# Building a minibinder against a bacterial CMP/dCMP-type deaminase domain

The target is a bacterial protein containing a CMP/dCMP-type deaminase domain. The site in question spans its N-terminal strands, part of the adjoining sheet and a helical stretch near the C terminus.

Target sequence: MAVGGCLLHHDEVIAENMSKANSPYHRLDLHAEMVLLNELEDRLCDDKTPRMRDYTLFTSQEPCPMCLARICFSQVGKTYYVYRDAHSIEAGAQTNYERLPEGFQILGSRLVVEEADCSPKLKEIARQVWLNSIDHCVDEWLERY

Starting binder, 67 residues: MSREDDEELERLLAEFDDEADDVPAYDLIEILMFAVQEVMGGTIPSDAAARTRRRYREARREARRAR

Co-folded model of the target and the binder:
């Protein structure tokens, strides 16, 4: 699936990457958010008290519940997503964050997790890129059983 | 959004429509850089485009090898 992300420290972009979930068959956990946060935490591994609130994560698509739990644990201060997840929309008006178990919502209560306030054209491109990438991925998932 | 930004976005759409076999890593990272600028006005590293092109080339090679 085509999902991208980038990380900022304060107002400076410090990393960017793509989902690696479909590259190795057994690493379906390596969504763009996970890849970026893994890289960041590896860089910060010797810092006893990193100021995670100074970091901002951007994603092309709304983070799934797995990545939202990671975001909550990481305490990254802000997360902006360009396009809402189609499954989130189908489940009603609530975002993926609002559907998390209460304990995770409380853990993330000081964080910003919201749709990016950016031009509709950027959102449409992000949606098209994702939609064009999913056809074989869904078939692959269904065949794993 | 400026006219230059609109022209760049239209270029990305056209390239994406033509790249059925390729992984579009390059296009998504560029979209994200525009989104960062619109939301935060942040500083984009001068080598971000070069890094994105390298990842695109690597992803394309991997996709061709997997075929």
């Amino acid at each position: 699936m085509a999902v991208g992300g980038c990380l900022l420290h304060h107002d400076e972009v410090i990393a960017e990457n793509m989902s690696k979930a479909n590259s190795p068959y057994h690493r379906l956990d390596l969504h763009a958010e996970m890849v970026l946060l893994n890289e960041l935490e590896d860089r910060l591994c010797d810092d006893k008290t990193p100021r995670m609130r100074d970091y901002t994560l951007f994603t092309s698509q709304e983070p799934c519940p797995m990545c939202l739990a990671r975001i909550c644990f990481s305490q990254v201060g802000k997360t902006y997503y360009v396009y809402r997840d189609a499954h989130s929309i189908e489940a009603g008006a609530q975002t993926n964050y609002e559907r998390l178990p209460e304990g995770f919502q409380i853990l993330g209560s000081r964080l910003v997790v919201e749709e990016a306030d950016c031009s509709p054209k950027l959102k449409e491109i992000a949606r098209q890129v994702w939609l064009n990438s999913i056809d074989h991925c869904v078939d692959e998932w269904l065949e794993r059983y | 959004m400026s006219r230059e930004d609109d022209e760049e976005l239209e270029r990305l759409l056209a390239e994406f429509d033509d790249e059925a076999d390729d992984v579009p890593a390059y296009d998504l990272i560029e979209i994200l850089m525009f989104a960062v600028q619109e939301v935060m006005g942040g500083t984009i590293p001068s080598d971000a485009a070069a890094r994105t092109r390298r990842r695109y080339r690597e992803a394309r090679r991997e996709a061709r090898r997997a075929r």

Every structure and binding outcome here comes from prediction, not experiment. At each step, mutations are made in the running best, initially the starting binder, for which no reliable placement on the target emerges.

## The central helix and its flanks

Step 1 is I29T+V39I+T43Y, at two positions in the binder's second, central helix and one in the following loop, none with assignable contacts. This variant should bind less avidly than the running best. It also lacks a credible pose, leaving no structural explanation.

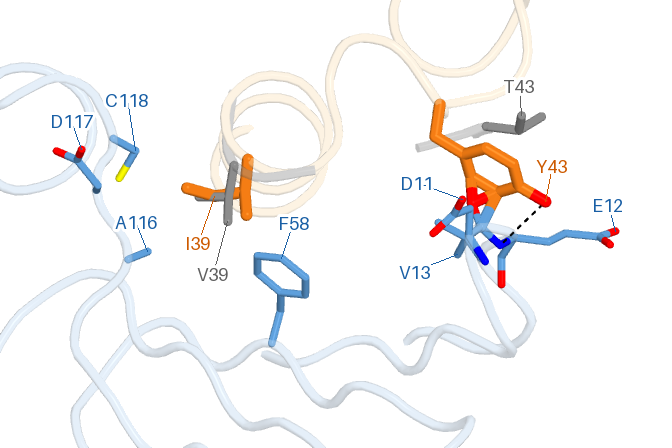
V39I and T43Y near target Asp11, Val13 and Phe58, with old side chains gray, new ones orange and target residues blue. These views use one predicted model apiece and draw its polar contacts as dashes; the text goes by what most predictions agree on, which may be fewer bonds.

Step 2, F16Y+L28F, alters the loop before the central helix and the helix itself, again without known partners. With the running best as the baseline, it lowers predicted affinity. The placement stays uncertain, so neither larger side chain can be blamed.

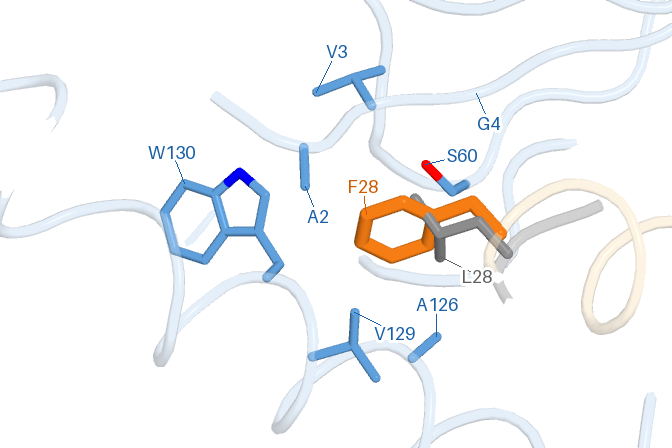
L28F near target Ala2, Val3, Ser60 and Val129.

Step 3, R65A, removes a charge near the end of the binder's third helix, where no contact can be assigned. The predicted grip neither tightens nor loosens. The binder remains unplaced, and the starting sequence stands.

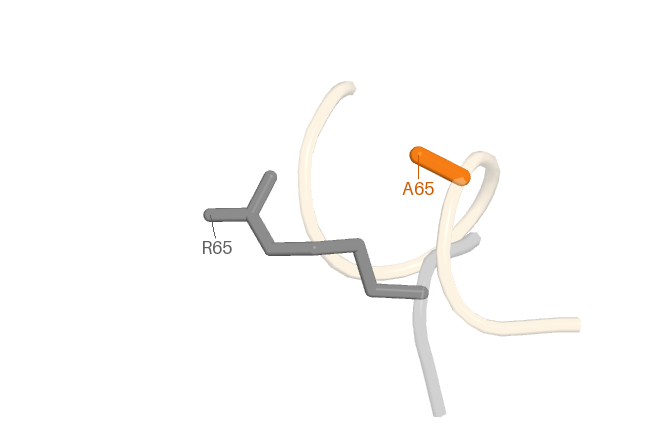
R65A, with the old binder laid onto the new pose and no target residue close enough to draw.

Step 4, A20G+M33F+A48V, changes the first loop, central helix and third helix of the still unplaced binder. Benchmarked against the running best, it ranks far higher for predicted binding, and all three mutations are kept. A defined pose appears: Phe33 rests against target Val13, Val48 grazes Val13 and Glu16, and Gly20 brushes Asn132. An aromatic ring covering an exposed strand valine is a plausible anchor, but the credit cannot be divided.

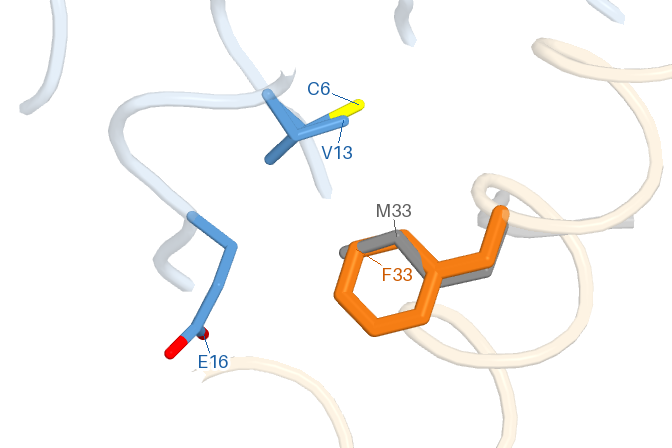
M33F beside target Cys6, Val13 and Glu16.

Step 5 is G20A+M40P. Binder Gly20 lightly touches target Asn132, while Met40, late in the central helix, lies against Leu8, Asp11 and Phe58. The predicted outcome for engagement is a large loss, and the pose becomes unreliable. Proline could disrupt the helix while removing hydrophobic contact, though restoring Ala20 may also contribute.

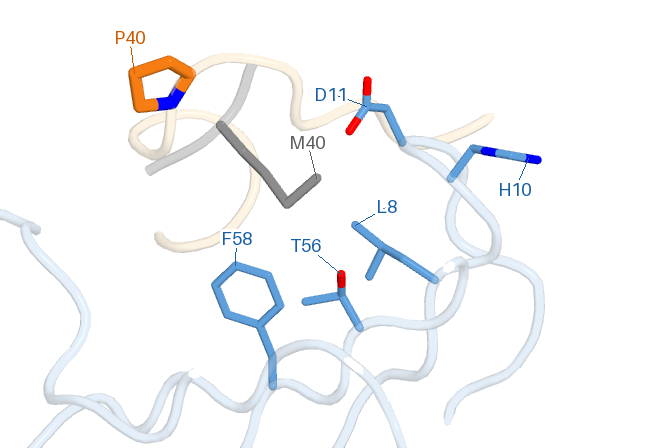
M40P near target Leu8, Asp11, Thr56 and Phe58.

Step 6, G20A+F33N, pairs the same reversion with replacement of the ring covering target Val13. In this binder, the pair sharply reduces predicted binding, and again no dependable pose survives. Polar asparagine should be a poor partner for valine, but both this step and the previous one carry G20A, so the glycine's loss could underlie either result.

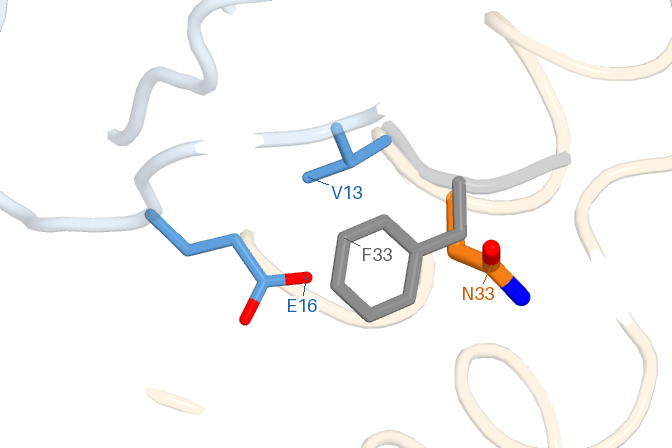
F33N beside target Val13 and Glu16.

## The target's helical face and strand edge

Step 7 is I31M+T43K. Binder Ile31 contacts target Leu122 and Ile125, and Thr43 makes backbone hydrogen bonds with Asp11 and Val13. The variant should bind more avidly than the running best, and replaces it. Met31 keeps both partners and also reaches Val82 and Ala126, while Lys43 retains the backbone pairing and adds a salt bridge to Asp11. Deeper hydrophobic reach and complementary charge could each help, apparently outweighing lost contacts with target Phe58 and Cys118.

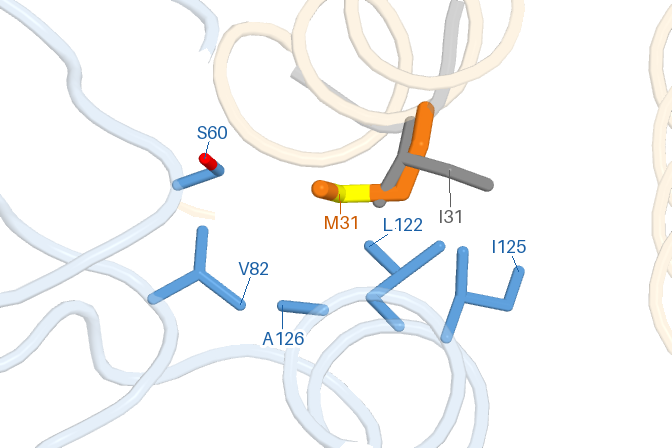
I31M among target Ser60, Val82, Leu122, Ile125 and Ala126.

Step 8, P24M, replaces a proline near the start of the central helix that has no steady partner. Relative to the running best, it raises predicted affinity and is carried forward. Met24 lies against target Ala2 and Val129, so an idle position probably now buries nonpolar surface. Other contacts shift too: binder Asp21 gains a hydrogen bond to the target's Met1 backbone and Asp6 a salt bridge to Lys121, while some packing elsewhere lapses.

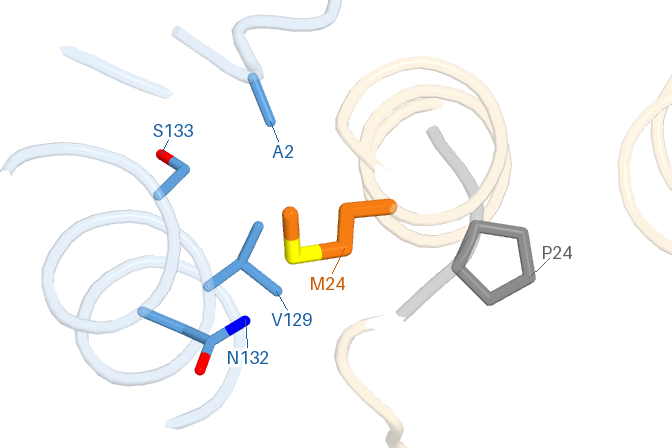
P24M near target Ala2, Val129, Asn132 and Ser133.

Step 9 is D17F+D18E+T52Q. In the binder's first loop, Asp17 skims target Asn132 and Asp18 has no stable contact; in the third helix, Thr52 hydrogen-bonds to Glu16. The predicted grip loosens. Phe17 finds target Gln128 and Glu18 stays unengaged, but Gln52 only grazes Glu16, and contacts with the target's N terminus thin out. The lost hydrogen bonds may cost more than the new packing returns.

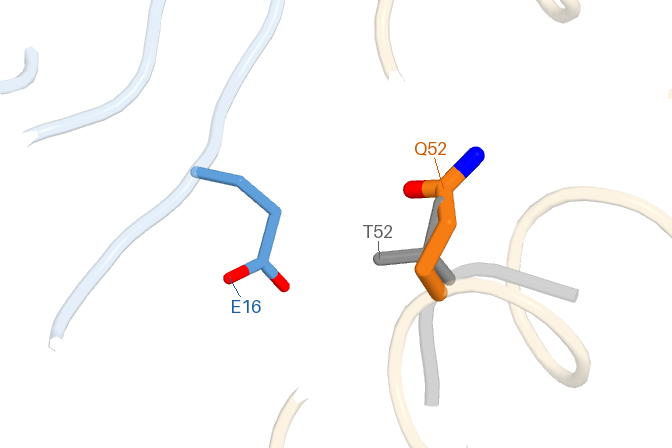
T52Q beside target Glu16.

## Along the sheet to the target's N terminus

Step 10, M40I, changes a binder side chain resting on target Leu8, Thr56 and Phe58. The variant ranks about level with the running best for predicted binding, so methionine stays. Ile40 keeps Phe58 and trades the other partners for Tyr80, suggesting that this patch accepts more than one hydrophobic shape.

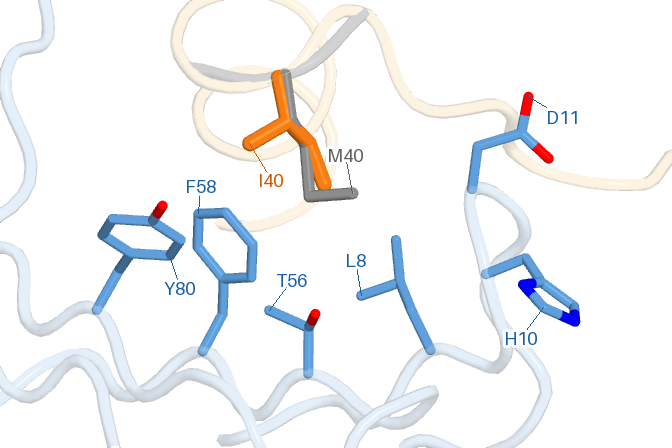
M40I near target Leu8, Thr56, Phe58 and Tyr80.

Step 11 is A25Q+P45S. Binder Ala25 sits against target Met18, and Pro45, in the second loop, against Glu12 and Val13. The outcome for engagement is a large predicted loss. Gln25 touches Ala2 as well as Met18, but binder residues 21 and 24 lose Ala2, and Ser45 retains only a glancing contact with Glu12. Crowding at the N terminus and a less rigid, less hydrophobic loop are both plausible causes.

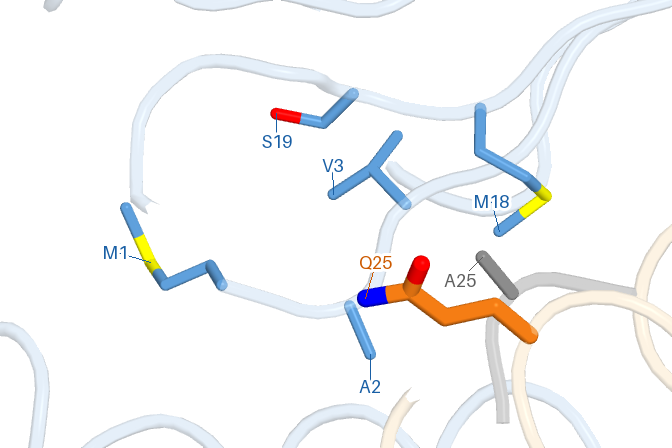
A25Q near target Met1, Ala2, Val3 and Met18.

Step 12, I29R+F33L, changes successive turns of the central helix, where Ile29 meets target Glu16 and Asn17, and Phe33 meets Val13. The pair greatly reduces predicted binding. Arg29 extends to Met18 without forming a salt bridge to Glu16, Leu33 still touches Val13, and the polar links to Lys121 and Met1 disappear. An unpaired charge or a smaller cover over Val13 might be responsible, but the local contacts do not explain so large a drop.

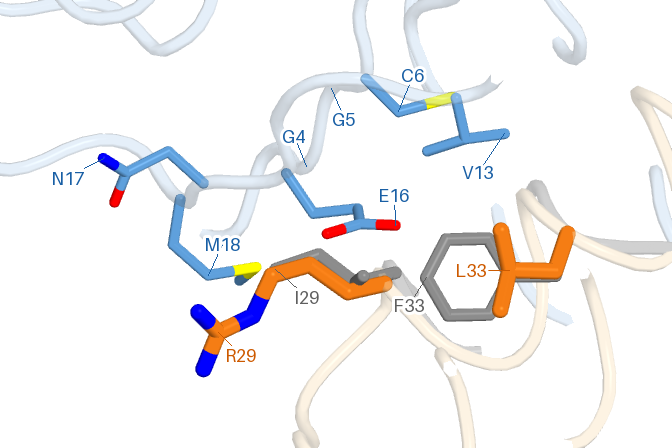
I29R and F33L along target Val13, Glu16, Asn17 and Met18.

## The binder's connecting loops

Step 13 is L13P+D21E. Leu13, in the binder's first helix, touches target Ile125; Asp21, where the first loop enters the central helix, contacts Met1 and Ala2 and hydrogen-bonds to the Met1 backbone and His136. The variant should bind more avidly than the running best, and both mutations are kept. Glu21 gives up His136 but hydrogen-bonds to the backbones of both Met1 and Ala2, perhaps thanks to its extra reach. Pro13 has no steady partner and the Lys121 salt bridge goes, so the contacts do not reveal whether proline helps or is merely tolerated.

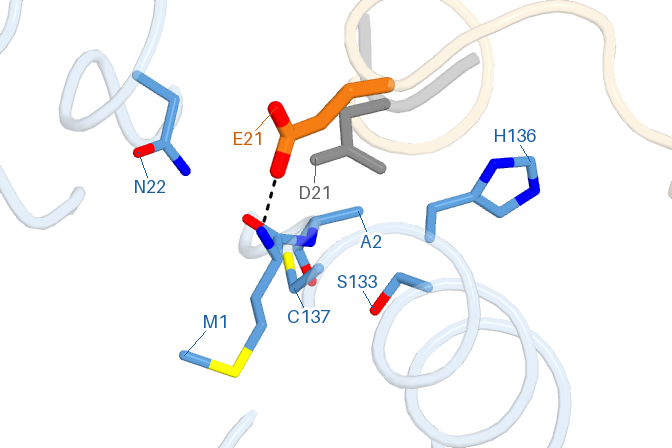
D21E near target Met1, Ala2 and His136.

Step 14, F16P, replaces a ring in the first loop that leans on target Val129. Against the running best, it lowers predicted affinity. Pro16 makes no lasting contact, so the likely cost is uncovering that valine, possibly along with constraining the loop.

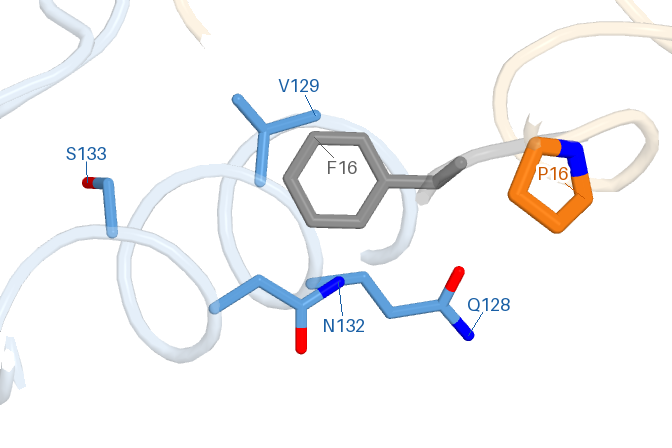
F16P near target Gln128, Val129, Asn132 and Ser133.

Step 15, F16P+K43D, again removes the ring from target Val129 and also reverses the charge of Lys43, which bonds to the backbone of Asp11 and Val13 and forms a salt bridge with Asp11. The predicted grip loosens greatly. Pro16 now touches Asn132, and binder Glu21 loses its N-terminal hydrogen bonds. Asp43 preserves the backbone pairing but forfeits the salt bridge and sits near the like-charged Glu12. Since F16P alone costs less, the charge reversal probably adds its own penalty.

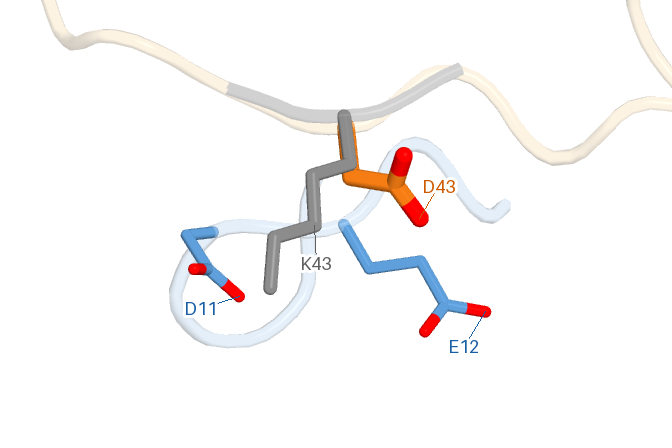
K43D beside target Asp11 and Glu12.

## The two ends of the central helix

Step 16 is A35V+E38Q+R51E. Binder Ala35 touches target Phe58, Glu38 contacts Cys118 and Leu122 while hydrogen-bonding to Ser119, and Arg51 forms a salt bridge with Glu16. The variant ranks far below the running best for predicted binding. Val35 adds Val82, Cys118 and Leu122, but Gln38 loses Leu122 and the bond to the Ser119 side chain, and Glu51 disengages. Broken polar interactions are a likely cause, although valine could also crowd the interface.

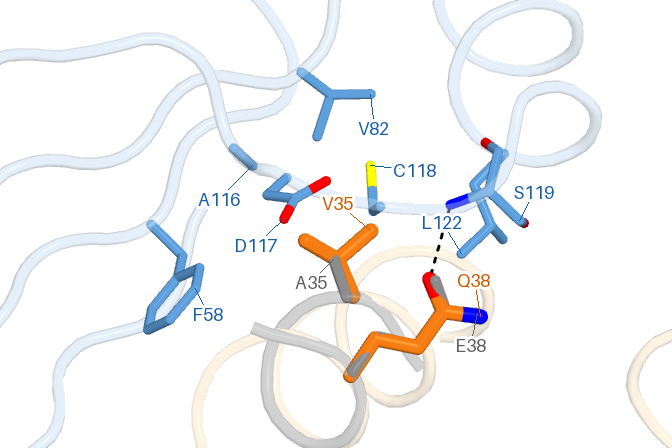
E38Q and A35V near target Phe58, Val82, Cys118, Ser119 and Leu122.

Step 17, F34I, exchanges a binder ring that rests on target Leu122. The predicted outcome for engagement is essentially no change, and Phe34 stays. Ile34 reaches the same leucine, although binder Glu38 slips off it, so hydrophobic contact here seems not to require an aromatic side chain.

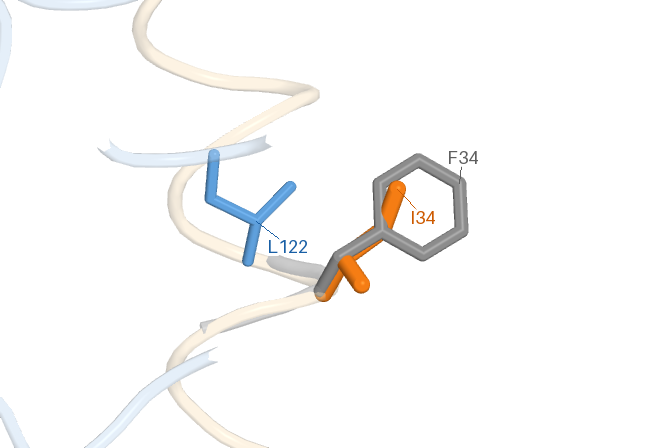
F34I beside target Leu122.

Step 18, A25V, enlarges the binder alanine facing target Met18. In this binder, it reduces predicted binding. Val25 adds contact with Ala2, but binder Met24 loses Ser133 and Glu38 loses Leu122. Glutamine here also accompanied lost contacts nearby, suggesting that extra bulk nudges the helix out of position.

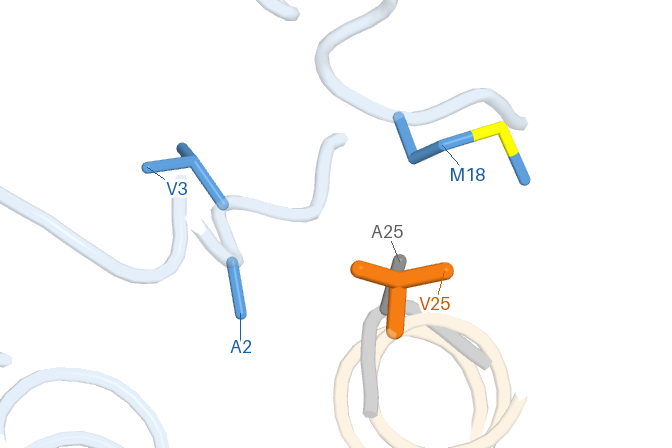
A25V near target Ala2, Val3 and Met18.

## What the target wants from a binder

The best design overall comes from step 13 and carries L13P+A20G+D21E+P24M+I31M+M33F+T43K+A48V. It has a confidently modelled interface and is predicted to bind far better than the start.

Its sequence: MSREDDEELERLPAEFDDEGEDVMAYDLIEMLFFAVQEVMGGKIPSDVAARTRRRYREARREARRAR

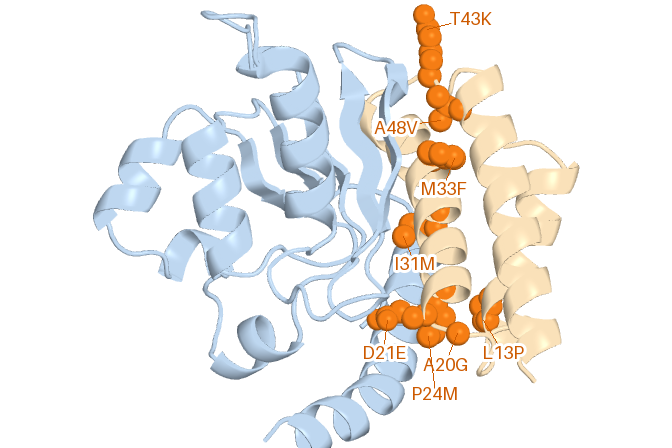
The final complex, with the target pale blue, the binder pale orange and side chains that differ from the start as orange spheres.

The predictions favor a hydrophobic helix laid between the target's strands and its helical face. Binder Leu28, Leu32, Val36, Val39 and Met40 cover the sheet and its borders, including target Phe58. Long, flexible methionines suit position 24, near target Val129, and position 31, which reaches Val82, Leu122 and Ala126. Phenylalanine is favored at 16, against Val129, and probably at 33, against Val13. Positions 34 and 40 accept isoleucine without benefit, while 25 appears to need a small side chain.

Around this core, the models favor positive charge at binder positions 43, 51 and 55, facing target Asp11 and Glu16, with Thr52 also bonding to Glu16. Glutamates at 21 and 38 supply hydrogen bonds to the target's N-terminal backbone and Ser119. Gly20 and Pro45 are worth retaining, though neither was tested alone.

The predictions argue against bulk at 25 and proline at 16. Less directly, because these mutations came in combinations, they disfavor acids at 43 or 51, proline at 40, arginine at 29 and smaller or polar side chains at 33.